# Designing an antibody Fv against a tail fiber protein

The target is the tail fiber protein of Thetidibacter halocola.

Target sequence: MESYTGTIWLFGGNFCPVGTLPADGRTIAIQEYTALFSLFGTVYGGDGRTNFNLPNIPGPVDGTRYCVNFLGQYPSRS

Starting Fv, numbered sequentially along each chain: VH: EVQLVESGGGLVKPGGSLKLSCAASGFDFSLYDMSWVRQTPEKRLEWVAMINLDGFDSYYPDSVKGRFTISRDNAKNTLYLQMSSLRSEDTAMYYCARVYDGMYFRYWGQGTLVTVSA VL: DIQMTQSPASQSASLGESVTITCLASQTISNNLAWYQQKPGKSPQLLIYAASNLADGVPSRFSGSGSGTKFSFKISSLQAEDFVSYYCQQGRSVSTTFGGGTKLEIK

In silico complex, binder last:
């Protein structure tokens, strides 16, 4: 199954795989993650000019982590 | 200014080993997936390793799997490629590259040459 | 792995002309395609990502189009510095692959 850019998912490891970022509220650059920015905007924070934030979603159990896909199919909005 | 500087290339005999390094500066290295990409003498570009931002997940094409190991030391802002069981077809310029969204490579180092020759 | 077939392997053109380079993917890659320029003795530089978006600082004479399996890269009004090599790359999966390259030569 293909995954979409912007998918947030729970991973049972203490890391996020290649093509994903930890959903830990970090601030990231718009010019490096333009597809993610087109989906999230500044909903989770950031200045909307040079940066924006990922959602901050702590894992429900120690040793698990939420991850956000930056690799994937861009979802249709229509 | 983003800079990626590779080192450790050289001449090695078939079956030999070599460890490449890539020193990163001008950005927060720990926030990015990283890759090694090589360019053969025939000018073909080939991806040879990927690693996630904290170093726990890595991927390789079949042509180097089991022979190459990518690693990173985020405290030292350094990416590594350990190569073993080298073959003549591994001769190439090896580039360190920072992964951009969609698995593209926006920033590349200058490369380090690896020559595998009897 | 997804095979990328890039054509032509070489192309001659004059200053001010336009050229088009094509990449074909062996299976759909949606719009997950990049174009790179490589000057002699230098590393590749990203020109276009997501099939059609210009990277920062890239002149507007460069453009890309396509989706699915067929992609085109066009240079309008060729400048002297454009007579170098170009590569496409699919970014659909971690197992990324490049086209074989196109060398652009001045007539």

All structures and binding effects described here are computed, not measured.

## CDR-H3 and the light-chain loops

What happens on changing heavy Gly102 to Leu, light Ala55 to Met and light Ser93 to Arg?

Result: The mutant scores above the starting design and becomes the baseline. Heavy Gly102 only grazes the target, whereas leucine packs against target Thr5, Ala35 and Tyr74 and forms a backbone hydrogen bond with target Phe70. Neither new light residue makes steady contact, so leucine may be responsible, though its effect is not isolated.

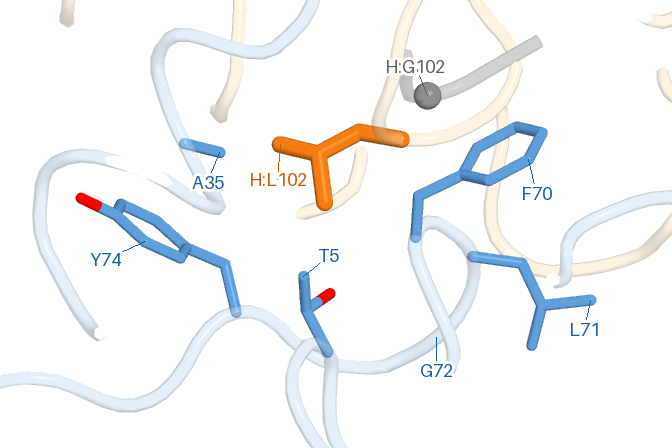
Heavy Gly102 (gray) to Leu (orange), with target Thr5, Ala35, Phe70 and Tyr74 in blue. These views use one predicted model apiece and draw its polar contacts as dashes; some don't hold up in repeat predictions, and the text doesn't count them.

What about heavy Leu31 to Glu, Asp33 to Glu, Tyr100 to Lys and Asp101 to Glu?

Result: The set is predicted to stabilize the complex and is carried forward. In CDR-H1, the longer Glu33 adds packing with target Val18, while heavy Glu31 stays peripheral. Heavy Lys100 trades a hydrogen bond to target Thr34 for one to the target's Glu32 backbone, which heavy Glu101 also bonds. No single mutation can take the credit.

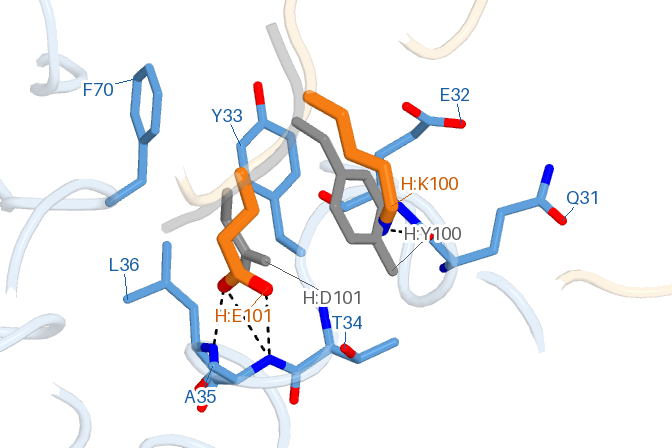
Heavy Asp101 to Glu and Tyr100 to Lys, beside target Gln31 through Leu36.

How do heavy Leu102 to Lys and light Arg92 to His fare?

Result: They score far below the baseline, and no reliable complex emerges. Heavy Leu102 rests against target Leu71, and light Arg92 forms a salt bridge with target Glu2. Lysine may bring charge into a nonpolar spot, while the shorter, mostly neutral histidine probably loses the bridge.

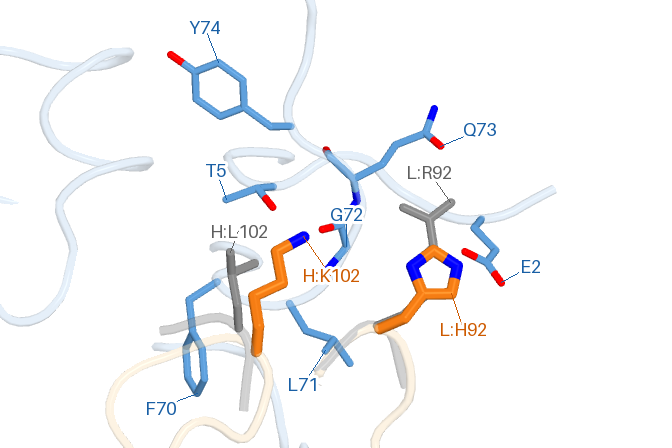
Light Arg92 to His and heavy Leu102 to Lys, overlaid on the baseline pose near target Glu2 and Leu71.

What follows from heavy Phe56 to Pro and Arg106 to Lys, with light Asp56 to Met and Arg92 to Lys?

Result: The combination is computed to be unfavorable and is dropped. Both lysines keep their salt bridges, heavy Pro56 still meets target Phe15, and light position 56 remains marginal. Light Lys92, however, lacks arginine's packing with target Gln73, and heavy Leu53 leaves target Pro22, so reduced packing may be the cost.

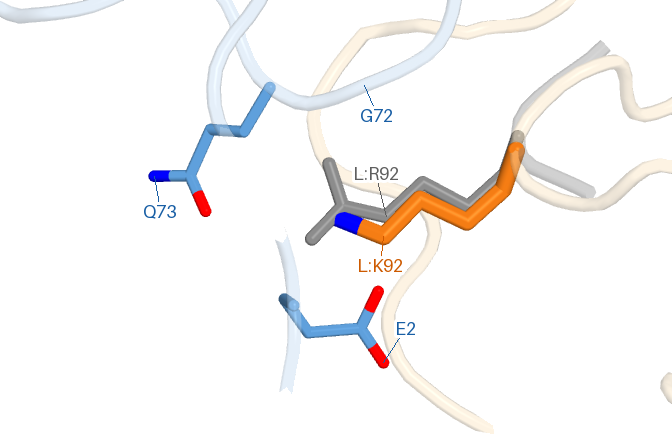
Light Arg92 to Lys, with target Glu2, Gly72 and Gln73.

## CDR-H2 and the surrounding rim

What is the effect of heavy Asn52 to Gly and Arg106 to Val?

Result: The pair is predicted to destabilize the complex, so the baseline stands. Glycine gives up a hydrogen bond to the target's Cys16 backbone and most contact with target Val18. Valine loses the salt bridge to target Glu32. Either polar loss could matter.

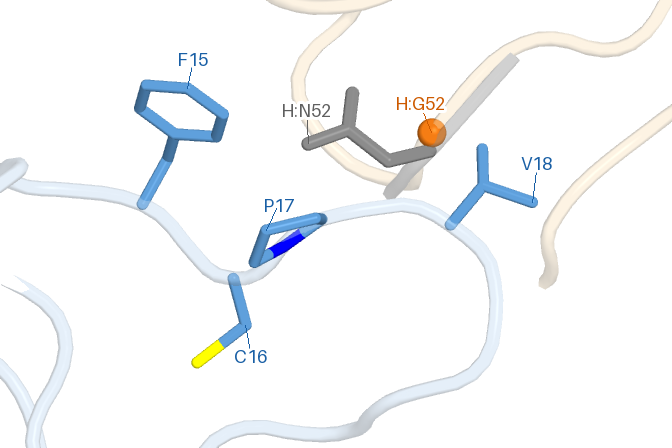
Heavy Asn52 to Gly, beside target Phe15 through Val18.

How does heavy Asn52 to Leu work with light Val94 to Phe?

Result: This mutant is predicted to be severely damaging, and its placement is uncertain. Both original residues touch target Val18. Leucine cannot supply asparagine's side-chain hydrogen bond, and phenylalanine may crowd the shared site.

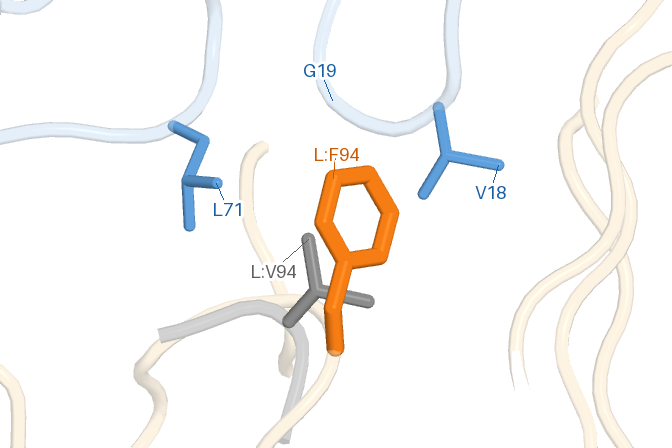
Light Val94 to Phe, superimposed on the baseline pose near target Val18, Gly19 and Leu71.

What comes of heavy Tyr32 to Phe, Leu53 to Ile and Asp54 to His?

Result: The trio scores far below the baseline, with no dependable structure to inspect. Of the original residues, only heavy Leu53 makes substantial contact, against target Leu21 and Pro22. Isoleucine branches closer to the backbone and may fit that patch poorly.

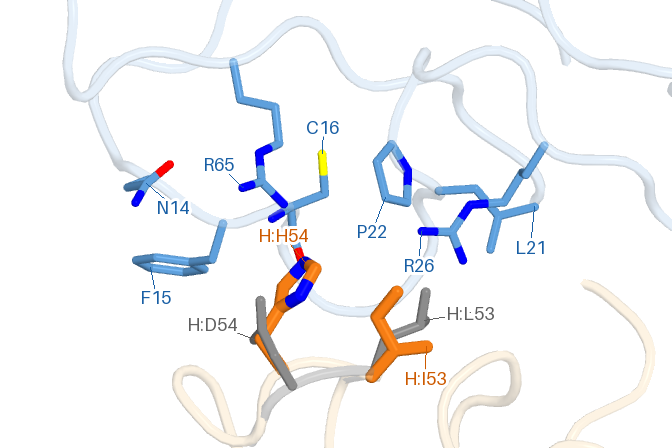
Heavy Leu53 to Ile and Asp54 to His, placed on the baseline pose near target Asn14, Phe15, Leu21 and Pro22.

Where do heavy Phe56 to Leu and light Tyr49 to Arg land?

Result: They score below the baseline. Leucine retains contact with target Phe15, but arginine, in the light framework, hardly reaches target Thr34, where tyrosine packs. Losing either aromatic ring could contribute.

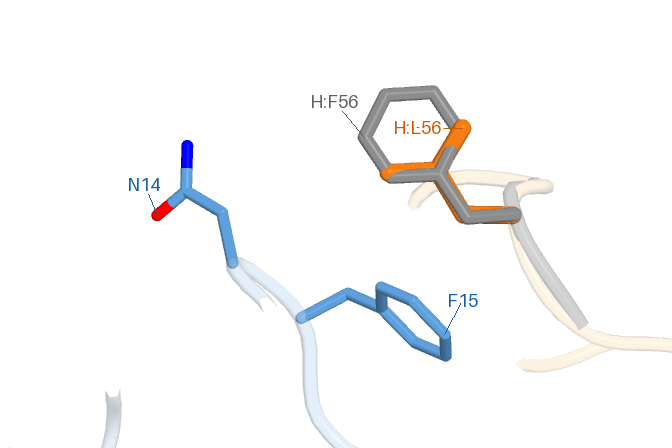
Heavy Phe56 to Leu, with target Asn14 and Phe15.

What about heavy Tyr32 to Gly with light Tyr49 to Leu?

Result: These mutations are computed to be highly unfavorable. Light position 49 lets go of target Thr34, and heavy position 32 loses its faint contacts. Heavy Asp57 also loses packing with target Val18, and heavy Glu101 its bond to target Leu36, suggesting that one or both tyrosines help seat the wider interface.

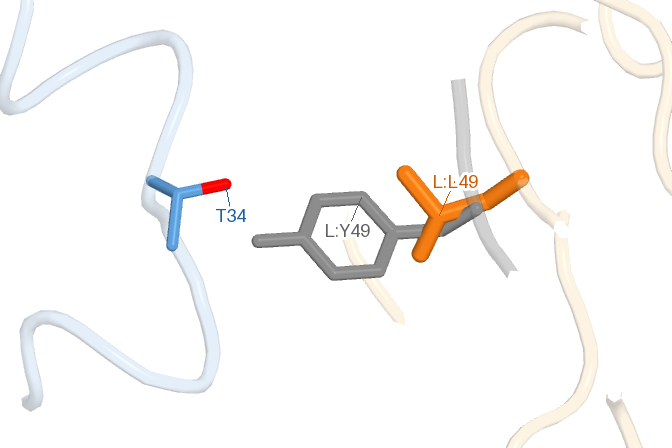
Light Tyr49 to Leu, beside target Thr34.

How does CDR-H2 respond to heavy Leu53 to Glu, Asp54 to Lys and Asp57 to Trp?

Result: The mutations are predicted to destabilize the complex greatly, leaving its geometry unresolved. Heavy Asp57 fits against target Phe15, Pro17 and Val18 and hydrogen-bonds to that valine's backbone. Tryptophan may be too bulky there, while glutamate would put charge against the nonpolar target Leu21.

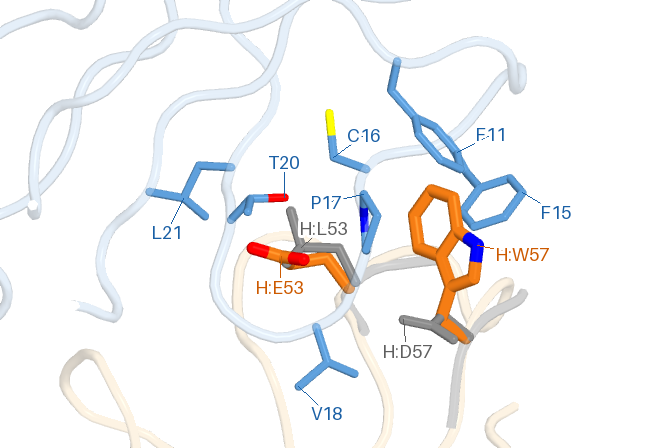
Heavy Asp57 to Trp and Leu53 to Glu, overlaid on the baseline pose near target Phe15, Pro17, Val18 and Leu21.

What happens when heavy Leu53 to Ile accompanies light Gly91 to Val?

Result: The mutant scores far below the baseline and cannot be placed with confidence. Light Gly91 lies near target Leu71, where a side chain may not fit. Heavy Ile53 is again suspect, but is not tested alone.

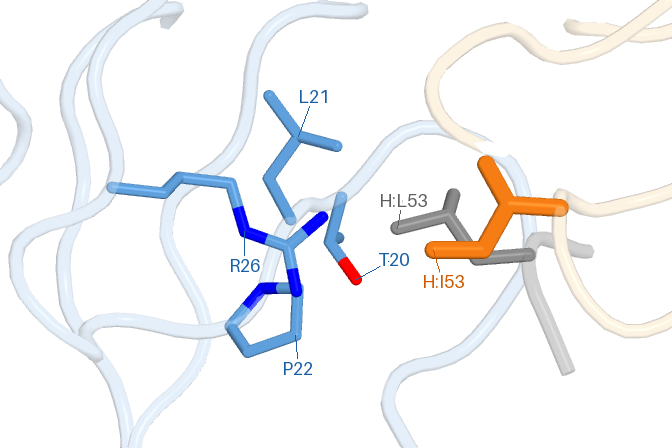
Heavy Leu53 to Ile, with target Thr20, Leu21, Pro22 and Arg26.

## CDR-H3 and the other heavy-chain loops

What do heavy Glu31 to Trp, Tyr32 to Ser, Glu101 to Leu and Leu102 to Trp do together?

Result: They are predicted to be very damaging, and yield no trustworthy arrangement. Heavy Glu101 hydrogen-bonds to the backbone of the target's helical Thr34, Ala35 and Leu36, which a leucine side chain cannot do. The tryptophans may add crowding.

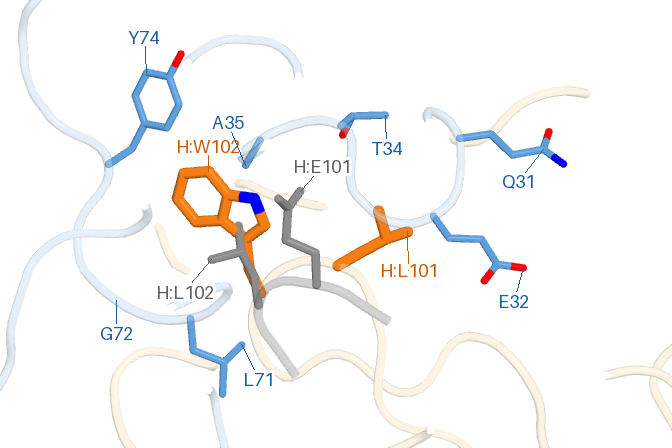
Heavy Glu101 to Leu and Leu102 to Trp, near target Glu32, Thr34, Ala35 and Tyr74.

How about heavy Tyr59 to Val with Glu101 back to Asp?

Result: The pair is predicted to be advantageous and becomes the baseline. Aspartate keeps the backbone bonds and adds packing with target Phe70, while valine, in CDR-H2, preserves contact with target Val18. Heavy Lys100 gains a bond to target Thr34. The shorter acid may seat the loop better, though valine could also contribute.

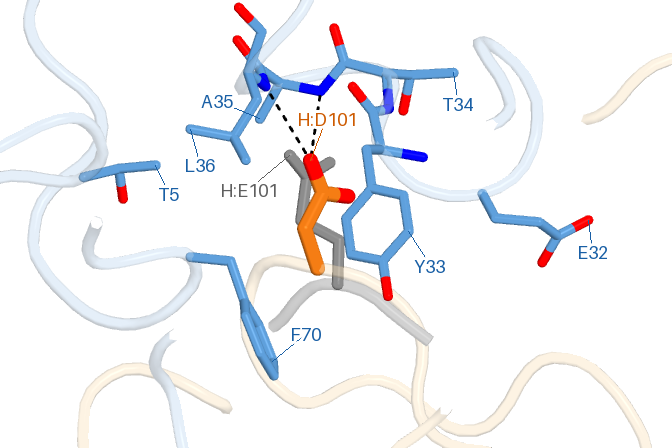
Heavy Glu101 to Asp, beside target Glu32 through Leu36 and Phe70.

What follows from heavy Phe56 to Tyr and Arg106 to Thr?

Result: This mutant scores below the new baseline and is set aside. Tyrosine still lies against target Phe15. Threonine replaces the salt bridge to target Glu32 with a neutral hydrogen bond, plausibly a poorer match for an acid.

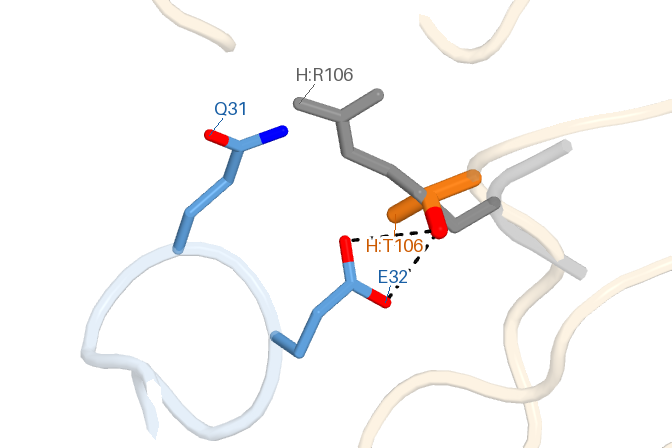
Heavy Arg106 to Thr, with target Gln31 and Glu32.

What is the effect of heavy Val59 to Lys with Leu102 back to Gly?

Result: The pair is computed to be favorable and is kept. Lysine maintains packing with target Val18, while glycine surrenders leucine's packing and its backbone bond to target Phe70. The contacts do not explain the gain, and they caution against treating heavy Leu102 as essential.

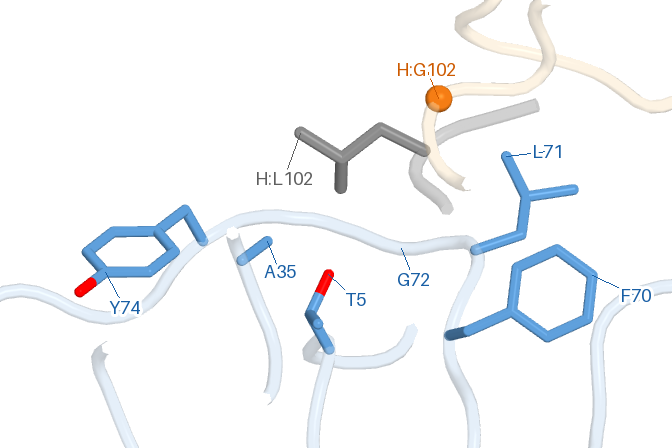
Heavy Leu102 to Gly, with target Thr5, Ala35, Phe70 and Tyr74.

## The whole interface

This last mutant is the best overall, scoring far above the start with a confidently predicted interface. It carries heavy Leu31 to Glu, Asp33 to Glu, Tyr59 to Lys and Tyr100 to Lys, plus light Ala55 to Met and Ser93 to Arg.

Final sequence: VH: EVQLVESGGGLVKPGGSLKLSCAASGFDFSEYEMSWVRQTPEKRLEWVAMINLDGFDSKYPDSVKGRFTISRDNAKNTLYLQMSSLRSEDTAMYYCARVKDGMYFRYWGQGTLVTVSA VL: DIQMTQSPASQSASLGESVTITCLASQTISNNLAWYQQKPGKSPQLLIYAASNLMDGVPSRFSGSGSGTKFSFKISSLQAEDFVSYYCQQGRRVSTTFGGGTKLEIK

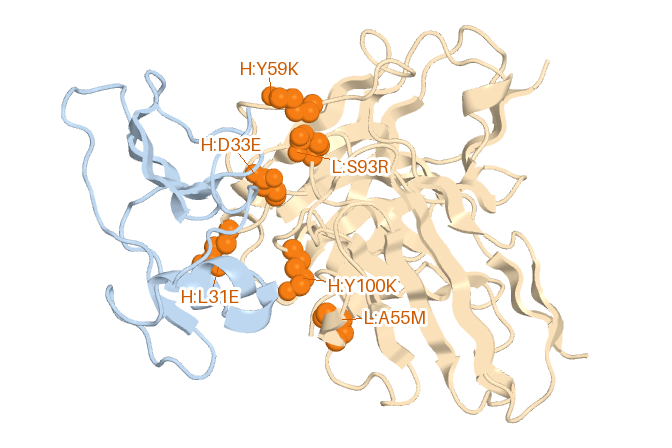
The final complex, with the target pale blue, the binder pale orange and side chains that differ from the start as orange spheres.

The predictions favor polar side chains that bond to the target's backbone: an acid at heavy 101 for target Thr34 and Ala35, and heavy Glu33, Asn52 and Asp57 for the target loop from Cys16 to Gly19. They also favor arginines opposite the target's acids, with heavy Arg98 and Arg106 at target Glu32, and light Arg92 and Arg93 at target Glu2.

For packing, the favored design keeps heavy Phe56 on target Phe15, heavy Leu53 on target Leu21, light Tyr49 on target Thr34, heavy Met50 and light Val94 around target Val18, and heavy Val99 and Met103 against target Phe70. Heavy 59 accepts varied side chains, and heavy 102 accepts glycine or leucine.

Because the mutations come in groups, individual warnings are inferences. The predictions argue against removing the backbone-bonding groups, replacing heavy Arg106 or light Arg92, and adding bulk at heavy 57 or light 91 and 94. Even conservative substitutions at heavy 53 and 56 appear only in disfavored mutants.